# Editing a nanobody against co-chaperonin GroES

The target is co-chaperonin GroES from an uncultured virus.

Target sequence: MSQIKFQPLRDWVVFNIPNIEKTDSGIIVPDQAKPSMTSNIVEVLAAGPDCKMVKEGDTVLVHPESPALVINVHSKEYACVNEFQVVGIVE

Starting nanobody, numbered sequentially along the chain: QVQLQESGGGLVQAGGSLRLSCAASERTFSAFNMGWFRQAPGREREFLAQISSDGDITYYAESVKDRTTISRDNAKNTVYLEMNNLNADDTGIYFCAAHLFWGRPREEAYAYWGQGTQVTVSS

Co-folded model of the target and the binder:
């Protein structure tokens, strides 16, 4: 059962708008990479019937060059891409 | 909806500077990485700069990096482009764009675009 009461069509894959997350420890490690970028590993909230491999509940890696769209469903915003833009399912 | 509006274009003297602003209409602006592109007459659209959603990481096209600065103010939902030492080759339409992910600065990765602002450099 979908969490968002929305059935995407074709091969659309829907996920939450990615957020930049920082550790809750309050310690930011000063290395070469800062956690300032949006993660392209996302949890699939809903998937269209034409998706061949991607399913609701999967954790997937989205190609960073994908032009993700923002949609509004029941007064809440989500992001979506086509399945073709998913690189793989993360175990 | 993410709607982007550029401003600050117009006629600029050679050797001068431009400062462009791009205002976003939505609170989700802080989730987007932002980029600037330009298109000269008869040429392909060219990447100039991109900035991460929190402003901590920037990336510049090699051709302009020595004279270009991208910045953002998330409280004002605005991204800026400053470019100094302008010449005739800088004439064109300047666009801001938004992308949820960070990667190579290909225009196909940017889902949302402003309408552009004309910059004309005269001698």
């Amino acid at each position: 059962m979908s969490q968002i009461k929305f059935q995407p069509l074709r091969d659309w894959v829907v996920f939450n708008i990615p957020n930049i997350e920082k550790t809750d420890s309050g310690i930011i490690v000063p290395d070469q990479a800062k956690p300032s970028m949006t993660s392209n590993i996302v949890e699939v909230l809903a998937a269209g019937p034409d998706c061949k491999m991607v399913k609701e509940g999967d954790t997937v890696l989205v190609h960073p060059e994908s032009p993700a769209l923002v949609i509004n469903v029941h007064s809440k915003e989500y992001a979506c891409v086509n399945e073709f833009q998913v690189v793989g399912i993360v175990e | 909806q993410v709607q982007l509006q550029e401003s600050g274009g117009g006629l600029v003297q050679a050797g001068g500077s431009l400062r462009l602003s791009c205002a976003a209409s939505e609170r989700t602006f802080s989730a987007f990485n932002m980029g600037w592109f330009r298109q000269a007459p008869g040429r392909e659209r060219e990447f100039l700069a991109q900035i991460s959603s929190d402003g901590d990481i920037t990336y510049y096209a090699e051709s302009v990096k020595d004279r270009t600065t991208i910045s953002r103010d998330n409280a004002k939902n605005t991204v800026y482009l400053e470019m100094n030492n302008l010449n005739a080759d800088d004439t064109g339409i300047y666009f801001c764009a938004a992308h949820l992910f960070w990667g190579r600065p290909r225009e196909e990765a940017y889902a949302y675009w402003g309408q552009g602002t004309q910059v004309t450099v005269s001698s």

All structures and binding outcomes here are computed predictions, and none comes from an experiment.

## F32L+S52G

F32L+S52G comes out behind the starting design in the prediction. Originally, the binder's CDR1 residue Phe32 rests against target Val70, while Ser52 in CDR2 only grazes target Ser36. The variant has no reliable pose. Leucine may cover Val70 less well than an aromatic ring, though glycine could also loosen CDR2.

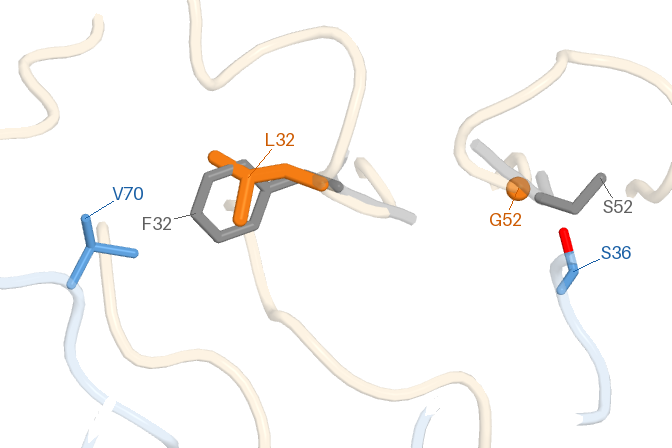
F32L+S52G with target Ser36 and Val70, showing old side chains in gray, new ones in orange and target residues in blue. In every panel, a dashed line is a polar contact in that particular model; a bond that most other predictions lack is treated as absent in the text.

## T28E+A109I

The predicted effect of T28E+A109I is negative. Binder Thr28 lightly touches target Ile17 and Glu77, and Ala109 in CDR3 sits against target Glu65. A new glutamate could repel Glu77, and isoleucine could crowd Glu65, but the variant's placement is too uncertain to tell.

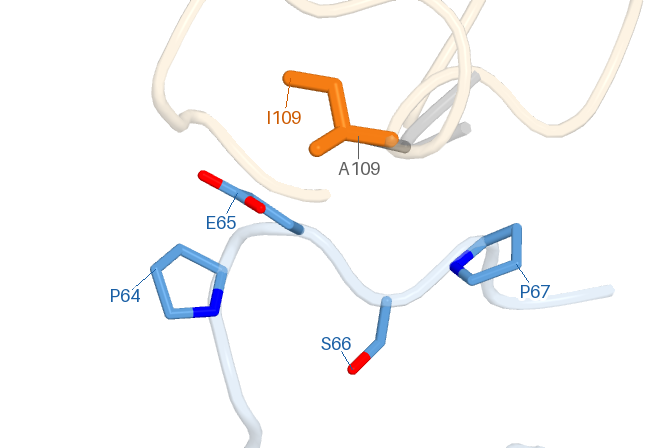
A109I overlaid on the earlier design's pose, beside target Pro64 to Pro67.

## S52F+A109F

S52F+A109F falls far behind in the prediction. Small binder residues next to target Ser36 and Glu65 both become bulky rings, and no dependable pose emerges. Lack of room at either site is a plausible cause.

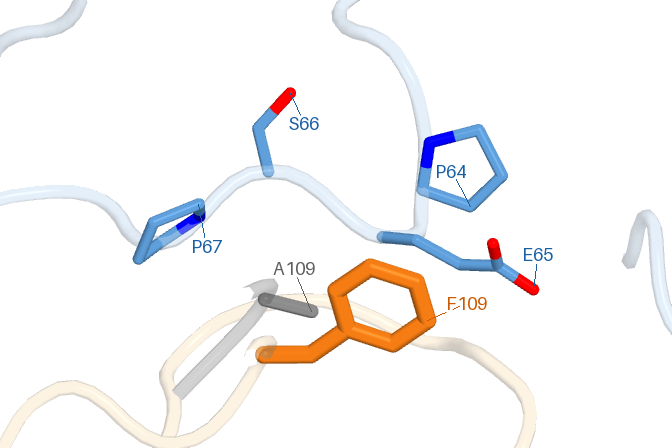
A109F with target Pro64, Glu65, Ser66 and Pro67.

## D54N+L100H

With D54N+L100H, the predicted effect is strongly negative. Binder Asp54 lies against target Ser36. Leu100 in CDR3 nestles against target Pro18 and Ala68, and its backbone hydrogen-bonds to target Thr38. The variant cannot be placed reliably, but the more polar histidine probably suits that nonpolar patch poorly.

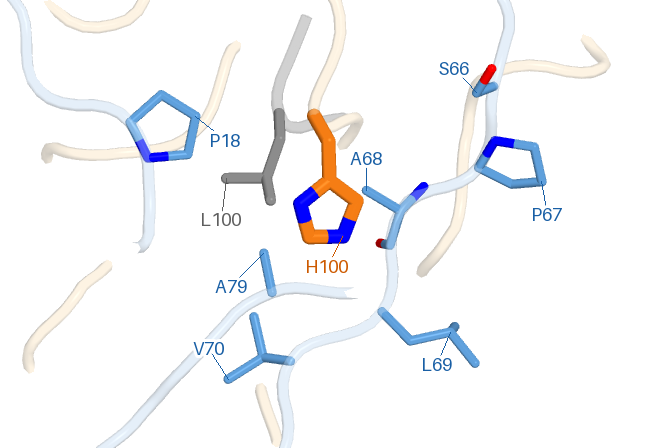
L100H overlaid on the earlier design's pose, with target Pro18, Ala68, Val70 and Ala79.

## L100N+R104L

L100N+R104L comes out far behind in the prediction, with no trustworthy pose. Asparagine puts a polar amide where the binder's leucine meets target Pro18 and Ala68, while the second edit removes a positive charge beside target Glu65. Either change could contribute.

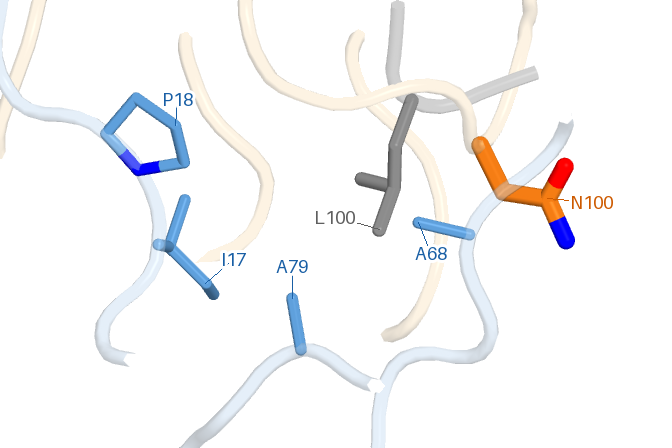
L100N with target Ile17, Pro18, Ala68 and Ala79.

## D56I+F101Q

The prediction puts D56I+F101Q far behind. Binder Asp56 contacts only target Ser36, whereas Phe101 fits among target Phe15, Ser39, Asn40, Val62, Pro64 and Ala68. Glutamine lacks the broad nonpolar face to fill that pocket, making it the likelier culprit, although the edits are paired and the new pose is unresolved.

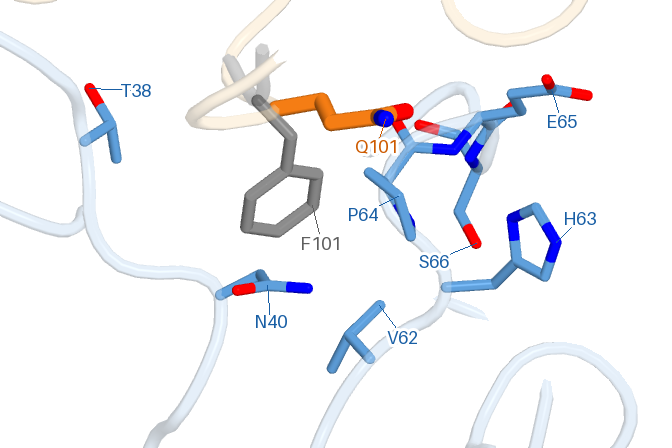
F101Q overlaid on the earlier design's pose, with target Thr38, Asn40, Val62 and Pro64.

## I57E+L100I

I57E+L100I comes out about level in the prediction, so the starting design remains the best design so far. Binder position 57 trades packing against target Met37 for a hydrogen bond to target Ser36. Ile100 still meets target Pro18 and Ala68, though the backbone bond to Thr38 disappears, as does binder Trp102's contact with Met37. This suggests that branched, nonpolar bulk at position 100 matters more than leucine's exact shape.

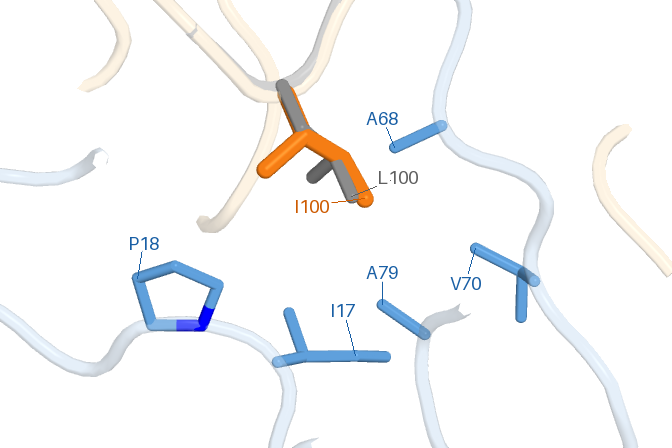
L100I with target Ile17, Pro18, Ala68, Val70 and Ala79.

## L100D+A109R

L100D+A109R has a large negative predicted effect, and its pose is uncertain. Aspartate would have to shed water to replace leucine against target Pro18 and Ala68, which is costly for a charged group. Binder Arg109 might complement target Glu65 in charge, yet be too large for alanine's place.

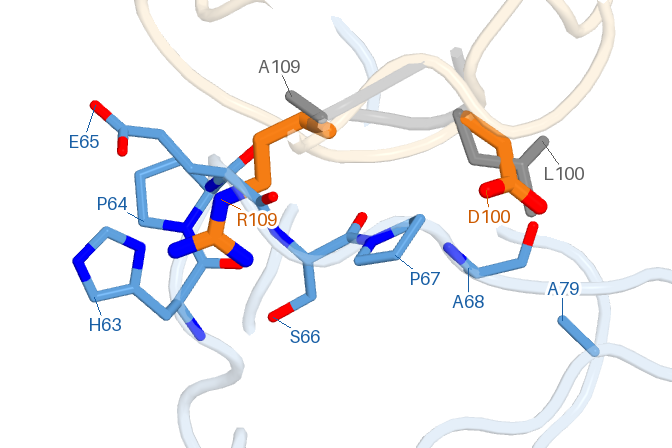
L100D+A109R overlaid on the earlier design's pose, with target His63 to Ala68 and Ala79.

## L100P+A111G

In the prediction, L100P+A111G lands far behind. Proline restricts the binder's backbone and lacks leucine's reach toward target Pro18 and Ala68. Glycine removes the methyl group that Ala111 sets against target Pro67. Both could disturb CDR3, though there is no reliable pose to confirm it.

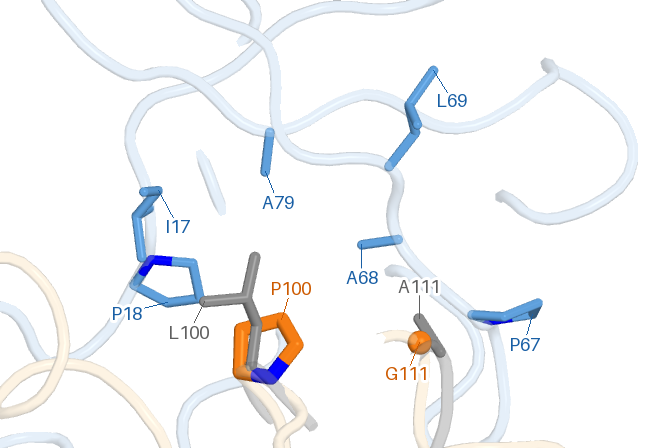
L100P+A111G with target Pro18, Pro67, Ala68 and Leu69.

## T28V+S30R

T28V+S30R comes out ahead in the prediction and becomes the best design so far. Where Thr28 only brushed the target, Val28 settles against target Val70 and Glu77. Ser30 had no lasting contact, but Arg30 forms a salt bridge with target Glu21. Meanwhile, binder Leu100 gains target Phe15, and binder Phe101 loses target Ala68. Closer packing, the charge pair or both may explain the gain, and both edits carry forward.

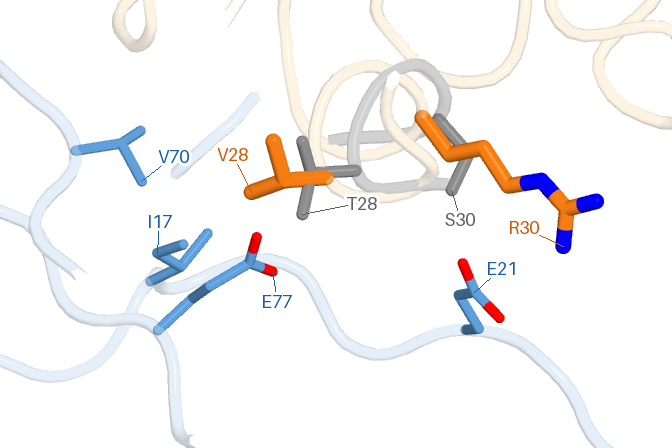
T28V+S30R with target Ile17, Glu21, Val70 and Glu77.

## G103A+R104T

The predicted effect of G103A+R104T is roughly neutral, and neither edit is kept. Binder Ala103 rests on target Pro64 and Glu65, where glycine only skimmed Pro64. Thr104 hardly reaches Glu65, giving up arginine's packing and salt bridge. Either the changes offset each other or that bridge contributes little.

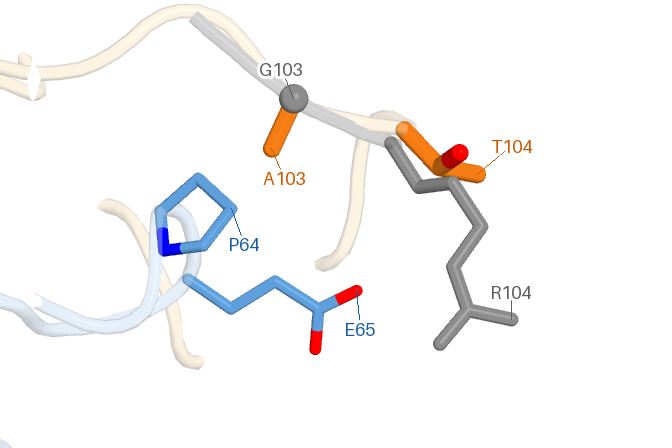
G103A+R104T with target Pro64 and Glu65.

## D54S+R106K

D54S+R106K leaves the prediction essentially unchanged and is not carried forward. Binder Ser54 stays against target Ser36 and adds hydrogen bonding to its backbone. Lys106 keeps the positive charge but loses arginine's salt bridge and close contact with target Glu65. A gain in CDR2 may be masking a loss in CDR3.

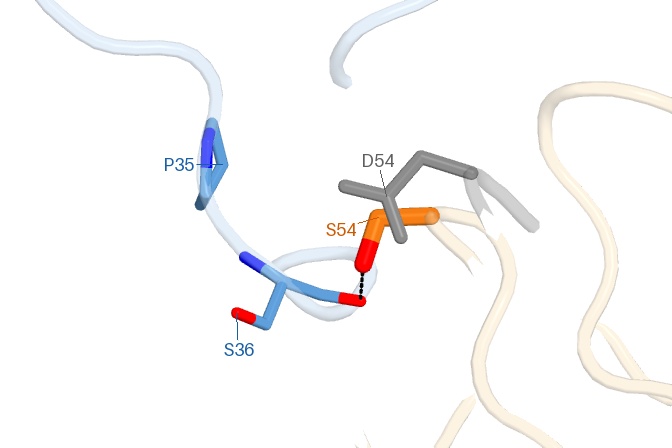
D54S with target Pro35 and Ser36.

## F32L+N33R

For F32L+N33R, the predicted effect is strongly negative. The binder again loses its ring against target Val70, and Asn33, which has no consistent target contact, becomes a long, charged residue. No convincing pose results. Both variants containing F32L fall behind, which points toward phenylalanine here, but neither isolates the edit.

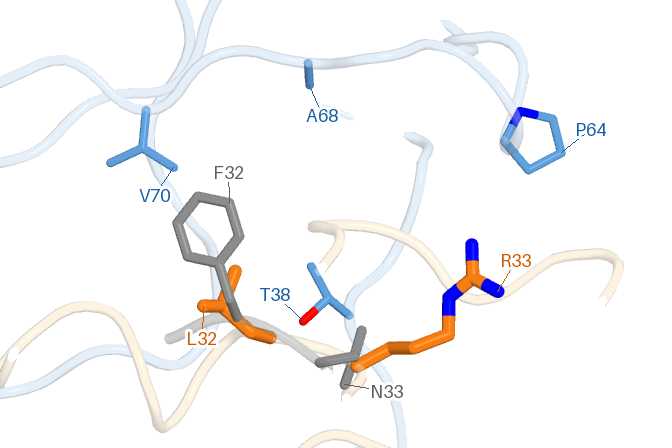
F32L+N33R with target Thr38, Pro64, Ala68 and Val70.

## F101K+W102V

F101K+W102V ends up far behind in the prediction, without a settled pose. Lysine brings a charge to the site where the binder's Phe101 meets target Phe15, Val62, Pro64 and Thr38 to Asn40. Valine offers target Met37 much less surface than Trp102. Lost aromatic packing is the likely explanation.

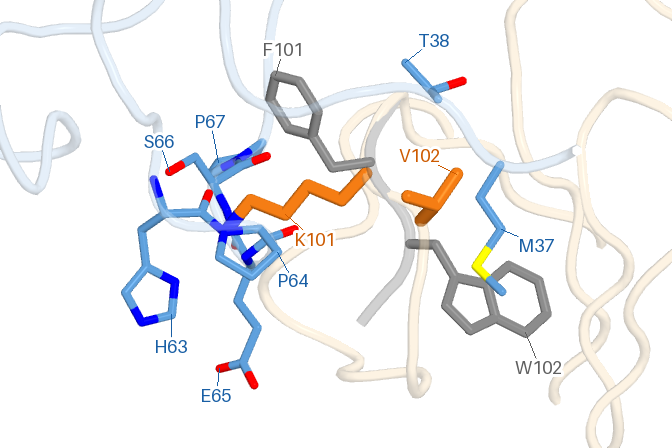
F101K+W102V overlaid on the earlier design's pose, with target Met37, Thr38 and His63 to Pro67.

## V28S+I57T

V28S+I57T comes out behind in the prediction. Binder Ser28 hydrogen-bonds to target Glu77 but gives up valine's packing against Val70 and Glu77. Thr57 no longer holds isoleucine's contact with target Met37. The new hydrogen bond apparently cannot make up for the lost packing.

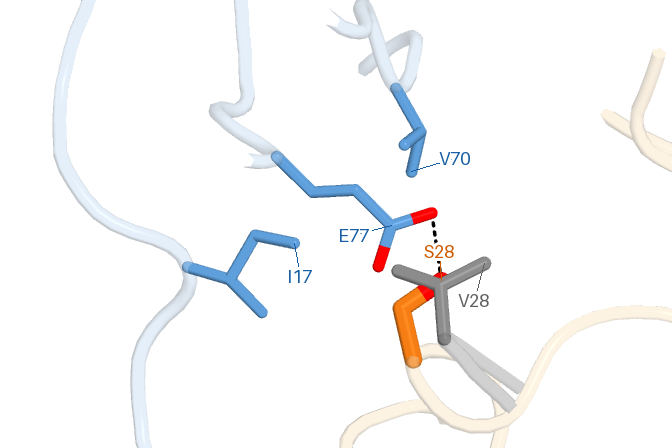
V28S with target Ile17, Val70 and Glu77.

## R30W+Y112M

The predicted effect of R30W+Y112M is large and negative. Binder Trp30 leans on target Asn19 in place of the salt bridge to Glu21. Met112 makes no lasting contact, whereas Tyr112 lay against target Leu69 and hydrogen-bonded to the Val70 backbone. A new salt bridge from binder Arg27 to target Glu77 seems insufficient to offset these losses.

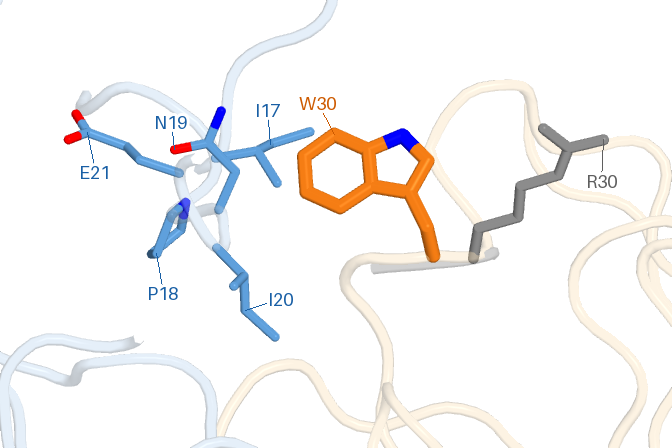
R30W with target Ile17 to Glu21.

## H99R+E108R

H99R+E108R comes out far ahead in the prediction, and both edits join the best design so far. Binder His99 contacted target Pro64 and Glu65 at the start, but has no steady partner in the T28V+S30R design. Arg99 restores a hydrogen bond to the Pro64 backbone.

Binder Glu108 only grazed target Glu65 and Pro67, while Arg108 forms a salt bridge with Glu65. Replacing a like charge with an opposite one plausibly suits this acidic spot, though the two edits' contributions cannot be separated.

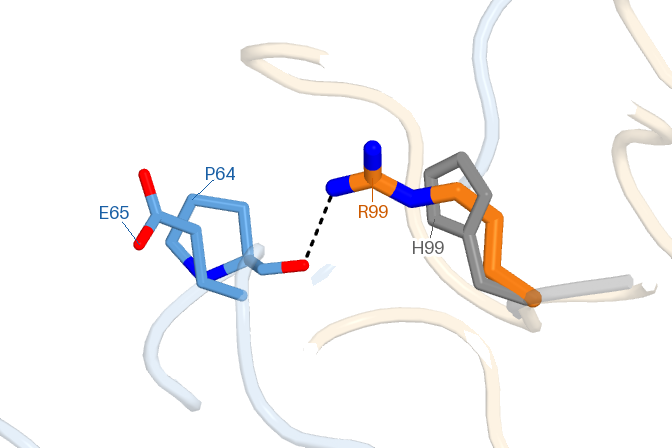
H99R with target Pro64 and Glu65.

## V28Y+I57L

V28Y+I57L has a negative predicted effect. Binder Tyr28 keeps valine's contact with target Glu77, adds a hydrogen bond to it and reaches target Ile20. Leu57 loses isoleucine's light touch on target Ser36 and Met37. Elsewhere, binder Glu26 is no longer near the like-charged Glu77, but binder Leu100 loses target Phe15 and binder Tyr112 loses target Leu69. The larger ring may gain local contacts at the expense of CDR3's fit.

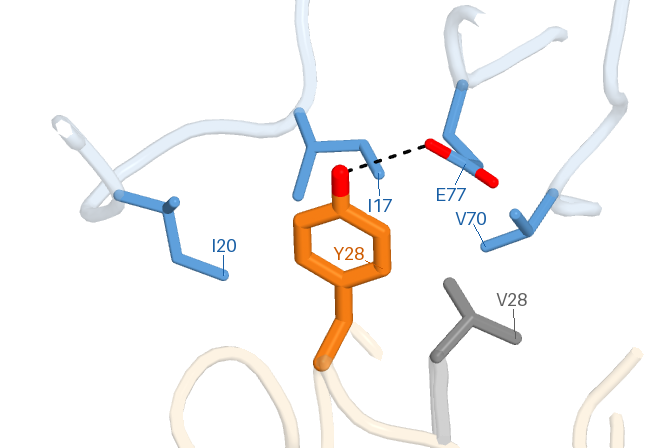
V28Y with target Ile17, Ile20, Val70 and Glu77.

## R99F+Y112F

The prediction places R99F+Y112F far behind. Binder Phe99 loses the hydrogen bond to target Pro64 and finds no stable contact. Phe112 still lies against target Leu69 and Val70 but, lacking tyrosine's hydroxyl, makes no bond to the Val70 backbone. One or both of these bonds probably matter, as may the lost positive charge.

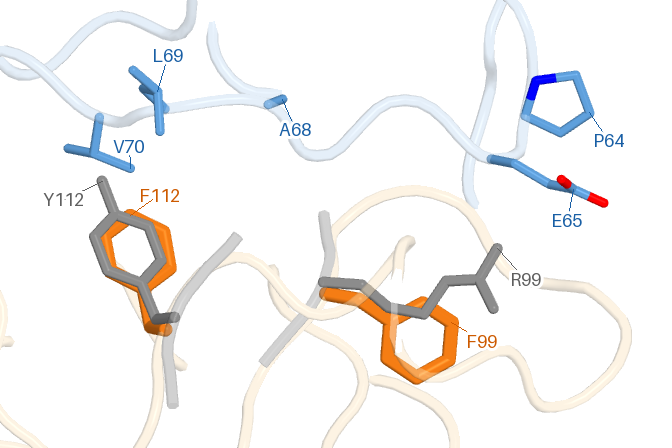
R99F+Y112F with target Pro64, Glu65, Ala68, Leu69 and Val70.

## The final design: T28V+S30R+H99R+E108R

The best design overall carries T28V+S30R+H99R+E108R and comes out far ahead of the start in the prediction, with a confidently modelled interface.

Final sequence: QVQLQESGGGLVQAGGSLRLSCAASERVFRAFNMGWFRQAPGREREFLAQISSDGDITYYAESVKDRTTISRDNAKNTVYLEMNNLNADDTGIYFCAARLFWGRPRERAYAYWGQGTQVTVSS

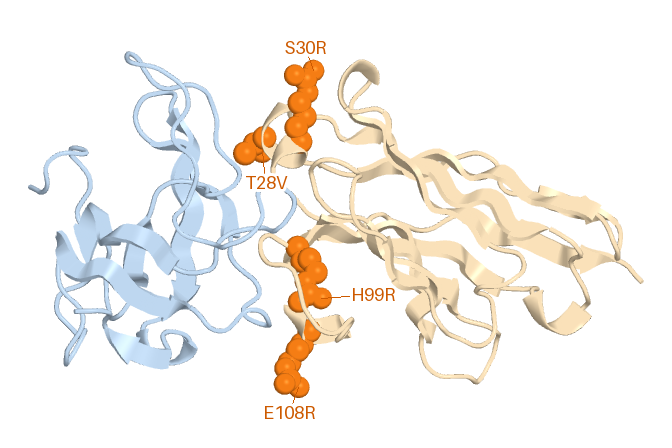
The final complex, with the target in pale blue, the binder in pale orange and side chains that differ from the start as orange spheres.

## What this target wants from a binder

The predictions favor a nonpolar core in CDR3, although every edit comes paired, so single-position preferences are inferences. Binder position 100 suits leucine or isoleucine against target Pro18 and Ala68, and position 101 suits phenylalanine among target Phe15, Val62 and Pro64. Every variant with a polar or charged residue at either position, or proline at 100, falls far behind.

Around that core, the predictions favor binder Arg99 and Tyr112, which hydrogen-bond to the target backbone at Pro64 and Val70, and positive charge near target Glu65, supplied by binder Arg106 and Arg108. Individual salt bridges seem negotiable, since variants losing one at 104 or 106 stay level.

In CDR1, the favored residues are Phe32 against target Val70 and a compact Val28 beside target Glu77. Arg30 is retained, but its bridge to target Glu21 is not among the final contacts, so its role is less certain. The predictions argue against bulk at binder position 109, and against trading established packing for extra hydrogen bonds at position 28.